# An antibody Fv against a SnoaL-like protein, swap by swap

The starting design is an antibody Fv that sits across the strands of a SnoaL-like protein, with its CDR-H3 loop reaching toward a neighbouring helix. All structures and binding changes here come from computational prediction, not from experiments. Residues are numbered sequentially along each chain.

Target: MDYSKLRTKKFEEVFTESEYSSLREFLIQAYLFLDESNKIEARRLLVNTFGLSEEELNERSTAFIHHSSIKATLLTTIKTAENWVENSNQKDIPGLLNLSHSDIEIMGPKGSISGSQHLGDWIDRANLHLHTIRRFAKGHNIVLEQQGTWYEESDQVKGQNIVYTFMRVIDGKVAFLGRYDNKIKAFQVSELNEGNLIE

Starting design: VH: QVQLVQSGAEVKKPGASVKVSCKAFGYTFTNHDIHWVRQAPGQGLEWVGWISPLNGGTNYAQKFQGRVTMTRDTSISTAYMELSRLRSDDTAVYYCARIQLEDEFNAVLSYWGQGTMVTVSS VL: DIQMTQSPSSVSASVGDRVTIACRASQSISNDLNWYQQRPGKAPQLLIYAASDLESGVPSRFSGSGSGTDFTLTINSLQPEDFATYYCQQDKKLPFTFGGGTKLEIK

Heavy-chain N31, H32, D33 and W50 hydrogen-bond along the target strand from K158 to I162. In CDR-H3, heavy-chain R98 pairs with target D181, while heavy-chain L101, E104 and F105 lie against a largely nonpolar surface that includes target I106, W122 and W150. The light chain meets target K110, E152, Q156 and K158.

Each trial is compared with the reference, the best design so far, which is initially the starting design.

## 1. Heavy-chain D33N + L101F

Computed binding goes down. In the reference, heavy-chain D33 hydrogen-bonds to the backbone of target Q160, and heavy-chain L101 nestles against target W150, R179, Y180 and D181. Asparagine removes a charge that may strengthen that bond, and phenylalanine may crowd the leucine's site. The variant has no reliable pose, so both explanations are tentative.

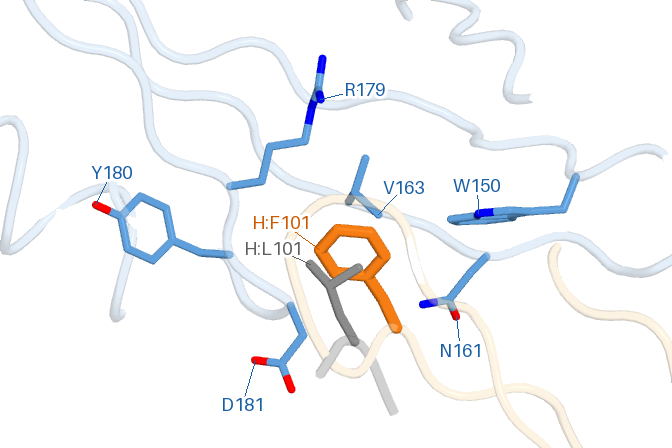
Heavy-chain L101F near target W150, R179 and Y180, with the old side chain gray, the new one orange and target residues blue. Throughout, dashed lines are the polar contacts of just the one model drawn; the text goes by what most predictions agree on, which may be fewer bonds.

## 2. Heavy-chain D33N + Q100D

The predicted effect is strongly negative. Heavy-chain Q100 only grazes target D181 in the reference, and an aspartate there would bring two negative charges close together. Repulsion could add to any cost of D33N, though the variant's placement is too uncertain to tell.

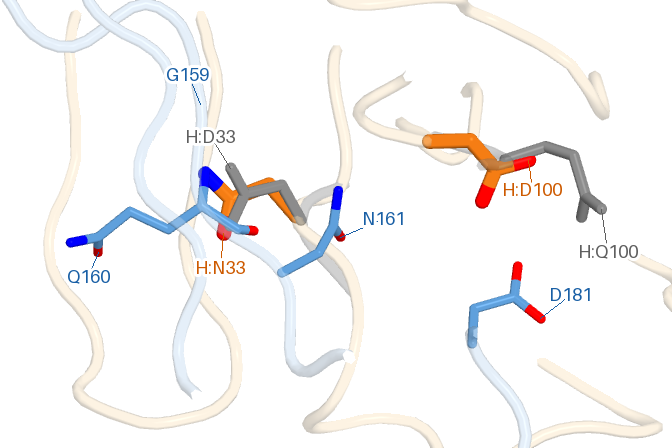
Heavy-chain D33N + Q100D laid onto the reference pose, near target Q160, N161 and D181.

## 3. Heavy-chain F105V + light-chain L54K

Predicted binding is greatly reduced, and no dependable pose emerges. The ring of heavy-chain F105 rests on target W122 and A126, a helix surface that the shorter valine may fail to reach. Light-chain L54 bonds through its backbone to target K110, where a second lysine could be repelled. Either swap could be responsible.

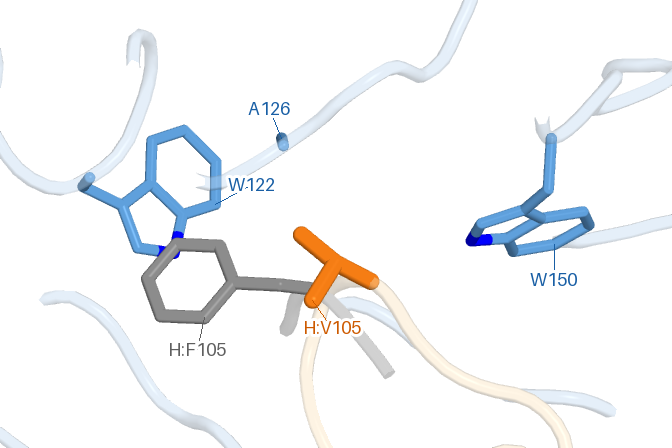
Heavy-chain F105V with target W122, A126 and W150.

## 4. Heavy-chain N31Y + light-chain K93Y

Computed binding drops sharply. In the reference, heavy-chain N31 lies against target I162, their backbones hydrogen-bonded, and light-chain K93 touches target E152. A bulky tyrosine might disturb that close backbone pairing, but the new contacts cannot be read with confidence.

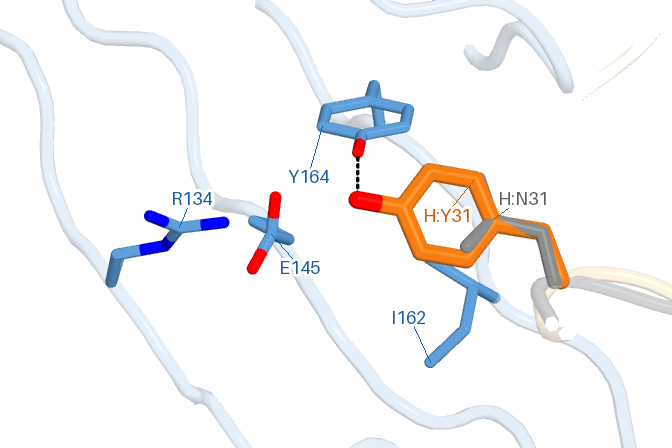
Heavy-chain N31Y with target I162 and Y164.

## 5. Heavy-chain D33V + E102P

This pair has a large negative predicted effect. Valine cannot make the side-chain hydrogen bond that heavy-chain D33 offers target Q160. Heavy-chain E102 only brushes target P109 and K110, yet proline restricts the backbone and could reshape CDR-H3. With no trustworthy pose, these remain inferences.

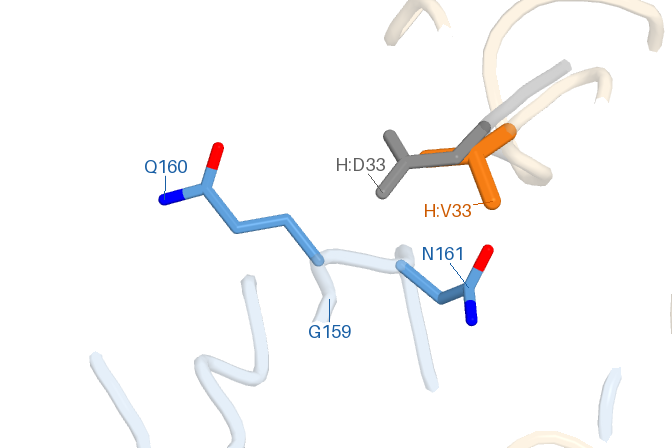
Heavy-chain D33V beside target G159, Q160 and N161.

## 6. Heavy-chain D33N + E102G

Predicted binding is reduced, and the pose is again uncertain. Asparagine alters the partner of the target Q160 backbone, while glycine may loosen CDR-H3. Every variant lacking heavy-chain D33 fares worse, which suggests the aspartate matters, although it is never changed alone.

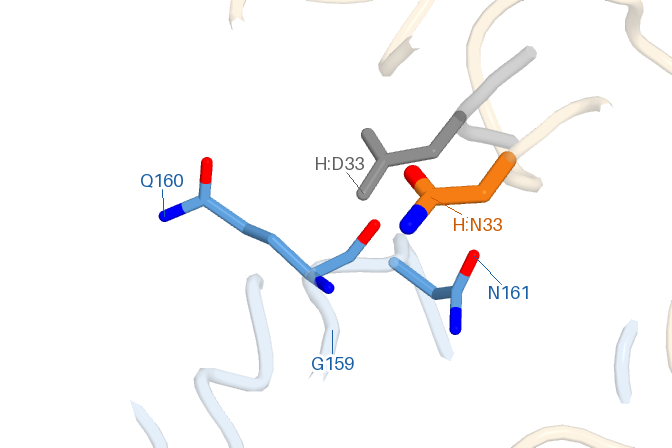
Heavy-chain D33N beside target G159, Q160 and N161.

## 7. Light-chain N31Y + L94Y

Computed binding goes down steeply. Light-chain L94 fits against target Q156 and K158 in the reference and bonds through its backbone to target E152, whereas light-chain N31 hardly reaches target R125. Tyrosine may be too large for the leucine's place, though there is no firm pose to confirm it.

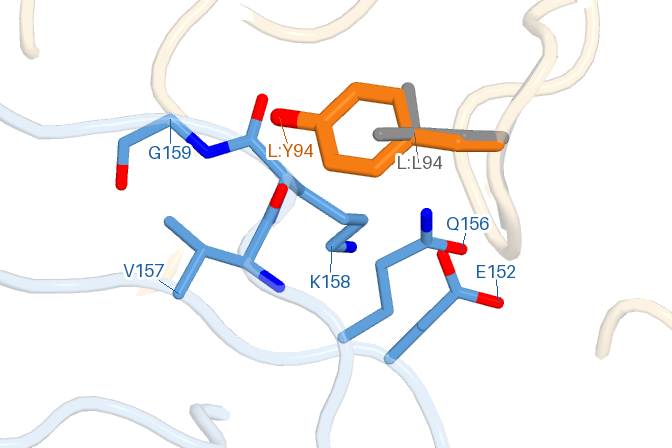
Light-chain L94Y laid onto the reference pose, near target E152, Q156 and K158.

## 8. Heavy-chain S52N + E104I

Predicted binding is improved. Heavy-chain S52 has no stable contact, but asparagine there hydrogen-bonds to target Q160. Heavy-chain I104 keeps the glutamate's contacts with target I106 and W122 and its backbone bond to target R179, and adds packing against target L177 and R179. Heavy-chain W50 loses its contact with target G159.

A hydrocarbon side chain plausibly suits this greasy patch better than a charged one, although the new hydrogen bond may contribute too. Both swaps are carried into the new reference.

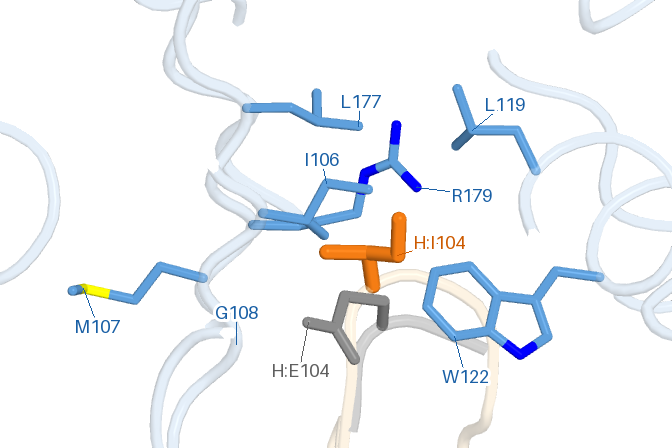
Heavy-chain E104I among target I106, W122, L177 and R179.

## 9. Heavy-chain I104Y + F105Y

The predicted effect is negative. Heavy-chain Y104 still touches target W122 but gives up I106, L177 and R179, and its backbone bonds to target W150 instead. Heavy-chain Y105 gains hydrogen bonds to target W122 and contact with R125, while losing target I123 and its own bond to W150. The larger side chains seem to displace the loop, which would also explain why heavy-chain A107 leaves target W150.

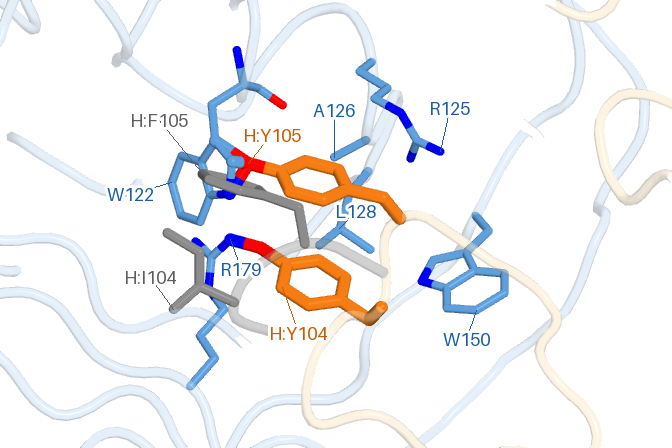
Heavy-chain I104Y + F105Y near target W122, A126 and W150, with the reference binder laid onto the new pose.

## 10. Heavy-chain I104N + light-chain E55A

Predicted binding is essentially unchanged, so the reference stays. Heavy-chain N104 loses packing against target I106 and W122 but hydrogen-bonds to the backbones of target M107 and R179, perhaps an even trade. Light-chain residue 55 has little contact in either form, though light-chain Y49 and L54 pick up hydrogen bonds to target K110, which could also offset a loss.

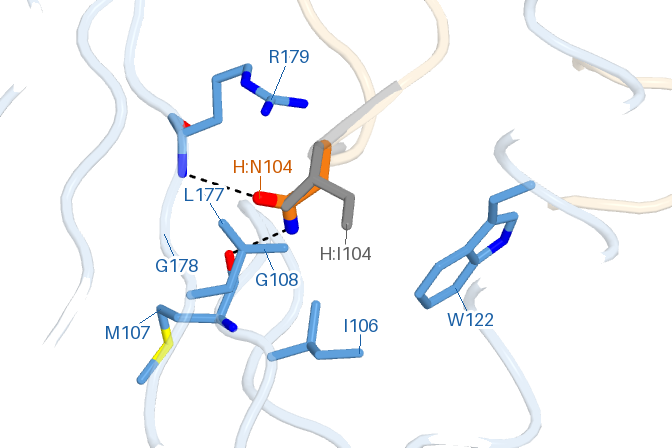
Heavy-chain I104N with target I106, M107, L177 and R179.

## 11. Heavy-chain I104W + light-chain K93H

Computed binding goes down. Heavy-chain W104 touches target W122 and R179 but loses target I106, L177 and the backbone bond to R179. Nearby, heavy-chain L101 loses its contact with target Y180 and its bond to D181. Light-chain H93 leans on target E153, where the lysine only skimmed E152. As in trial 9, a big ring at heavy-chain 104 appears to unseat CDR-H3.

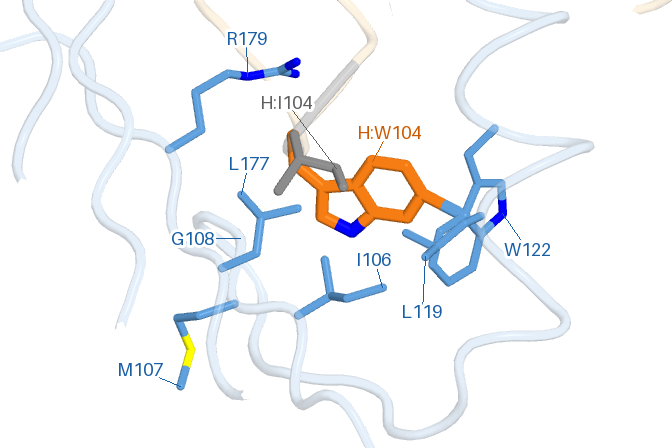
Heavy-chain I104W with target I106, W122, L177 and R179.

## 12. Heavy-chain R98K + D103L

Predicted binding is sharply reduced. Heavy-chain K98 keeps the positive charge but loses the salt bridge to target D181. Heavy-chain L103 gains packing on target G108 and P109, where the aspartate had little contact, yet heavy-chain L101 comes away from target R179 and Y180. Arginine's longer reach and forked tip may be needed, or the new leucine may pull the loop out of place.

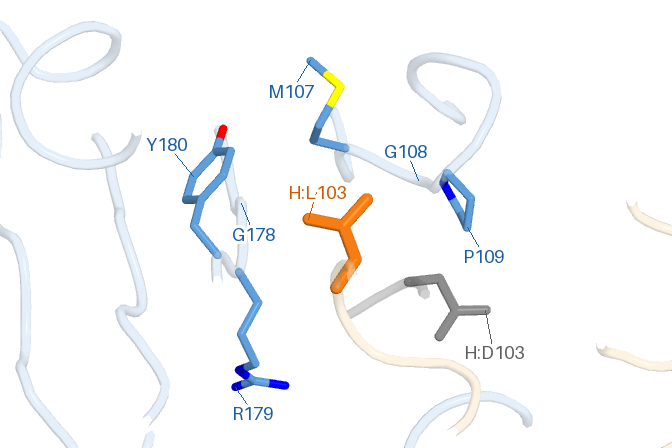
Heavy-chain D103L near target G108, P109 and R179.

## 13. Heavy-chain N59Y + I99L

Computed binding goes up by a wide margin. Both original residues make only glancing contact. Now heavy-chain Y59 rests on target Q156, and heavy-chain L99 fits against target W150, G159 and N161. The backbones of heavy-chain L99 and D33 each gain a bond to target N161, while heavy-chain L101 lets go of target D181.

Leucine branches farther from the backbone than isoleucine, which may let it settle against the strand, but the tyrosine's share cannot be separated. Both swaps join the reference.

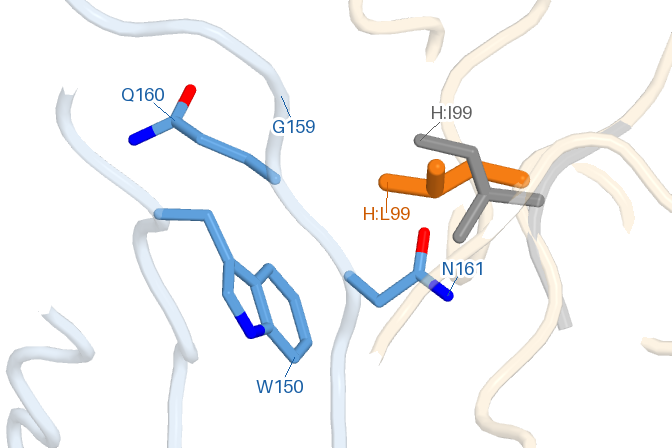
Heavy-chain I99L with target W150, G159 and N161.

## 14. Heavy-chain I104D + light-chain E55A

The predicted effect is negative. Heavy-chain D104 keeps target I106 and R179 and adds a bond to the latter's backbone, but loses target M107, G108, L177 and G178. Burying a charge here is probably costly. In this reference, light-chain E55 also forms a salt bridge with target K110, so alanine removes a contact that was absent in trial 10. Either loss could matter.

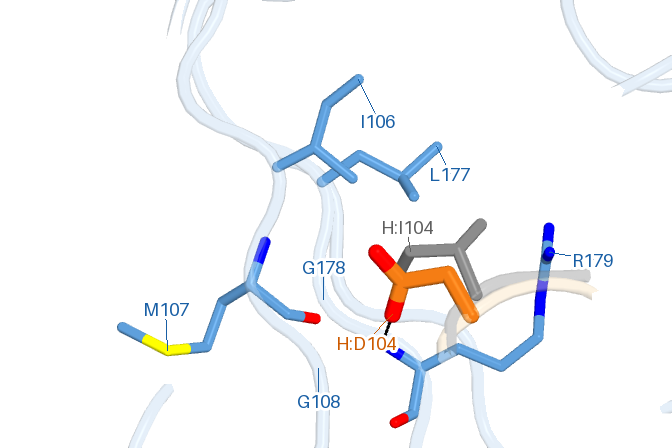
Heavy-chain I104D with target I106, M107, L177 and R179.

## 15. Light-chain N31Q + K93Y

Computed binding holds about level, and neither swap is kept. Light-chain Q31 touches target R125 less than the asparagine does, while light-chain Y93 firms up a faint contact with target E152. These positions seem tolerant. That hints that heavy-chain N31Y is the costlier swap in trial 4, although the reference differs.

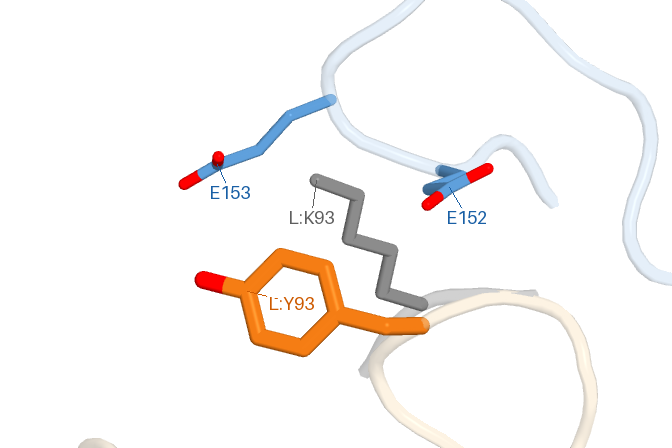
Light-chain K93Y beside target E152 and E153.

## The best design and what the target wants

The best design is the variant from trial 13, carrying heavy-chain S52N + N59Y + I99L + E104I. Its predicted binding is far better than that of the start, and its interface is modelled with confidence.

Final design: VH: QVQLVQSGAEVKKPGASVKVSCKAFGYTFTNHDIHWVRQAPGQGLEWVGWINPLNGGTYYAQKFQGRVTMTRDTSISTAYMELSRLRSDDTAVYYCARLQLEDIFNAVLSYWGQGTMVTVSS VL: DIQMTQSPSSVSASVGDRVTIACRASQSISNDLNWYQQRPGKAPQLLIYAASDLESGVPSRFSGSGSGTDFTLTINSLQPEDFATYYCQQDKKLPFTFGGGTKLEIK

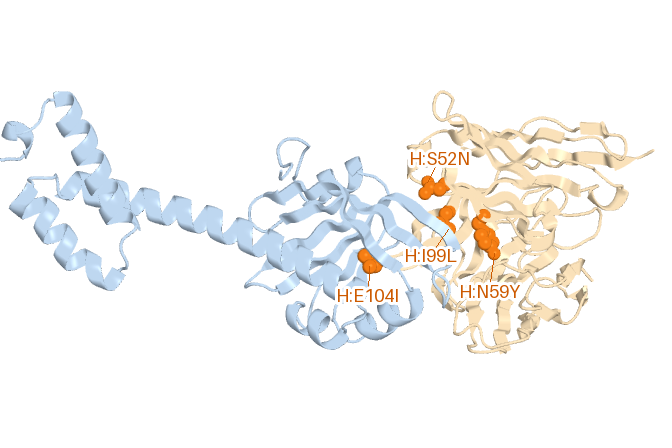
The final complex, with the target pale blue, the binder pale orange and the side chains that differ from the start as orange spheres.

The predictions favor a nonpolar CDR-H3 core. This means leucines at heavy-chain 99 and 101 against target W150, phenylalanine at heavy-chain 105 on the helix around target W122, and a medium-sized, uncharged side chain at heavy-chain 104 between target I106 and L177. Isoleucine serves there, and asparagine appears tolerated when it bonds to the target backbone.

Around that core, they favor hydrogen bonds from heavy-chain N31, H32, D33 and N52 to target Q160 through I162, with heavy-chain W50 and Y59 and light-chain L94 covering target Q156 through K158. Charges pair at the edges: heavy-chain R98 with target D181, and heavy-chain E102 and light-chain E55 with target K110.

They disfavor a large ring or negative charge at heavy-chain 104, replacement of heavy-chain D33, R98 or F105, and tyrosine at heavy-chain 31 or light-chain 94. Because every trial pairs two swaps, each of these single-position preferences remains an inference.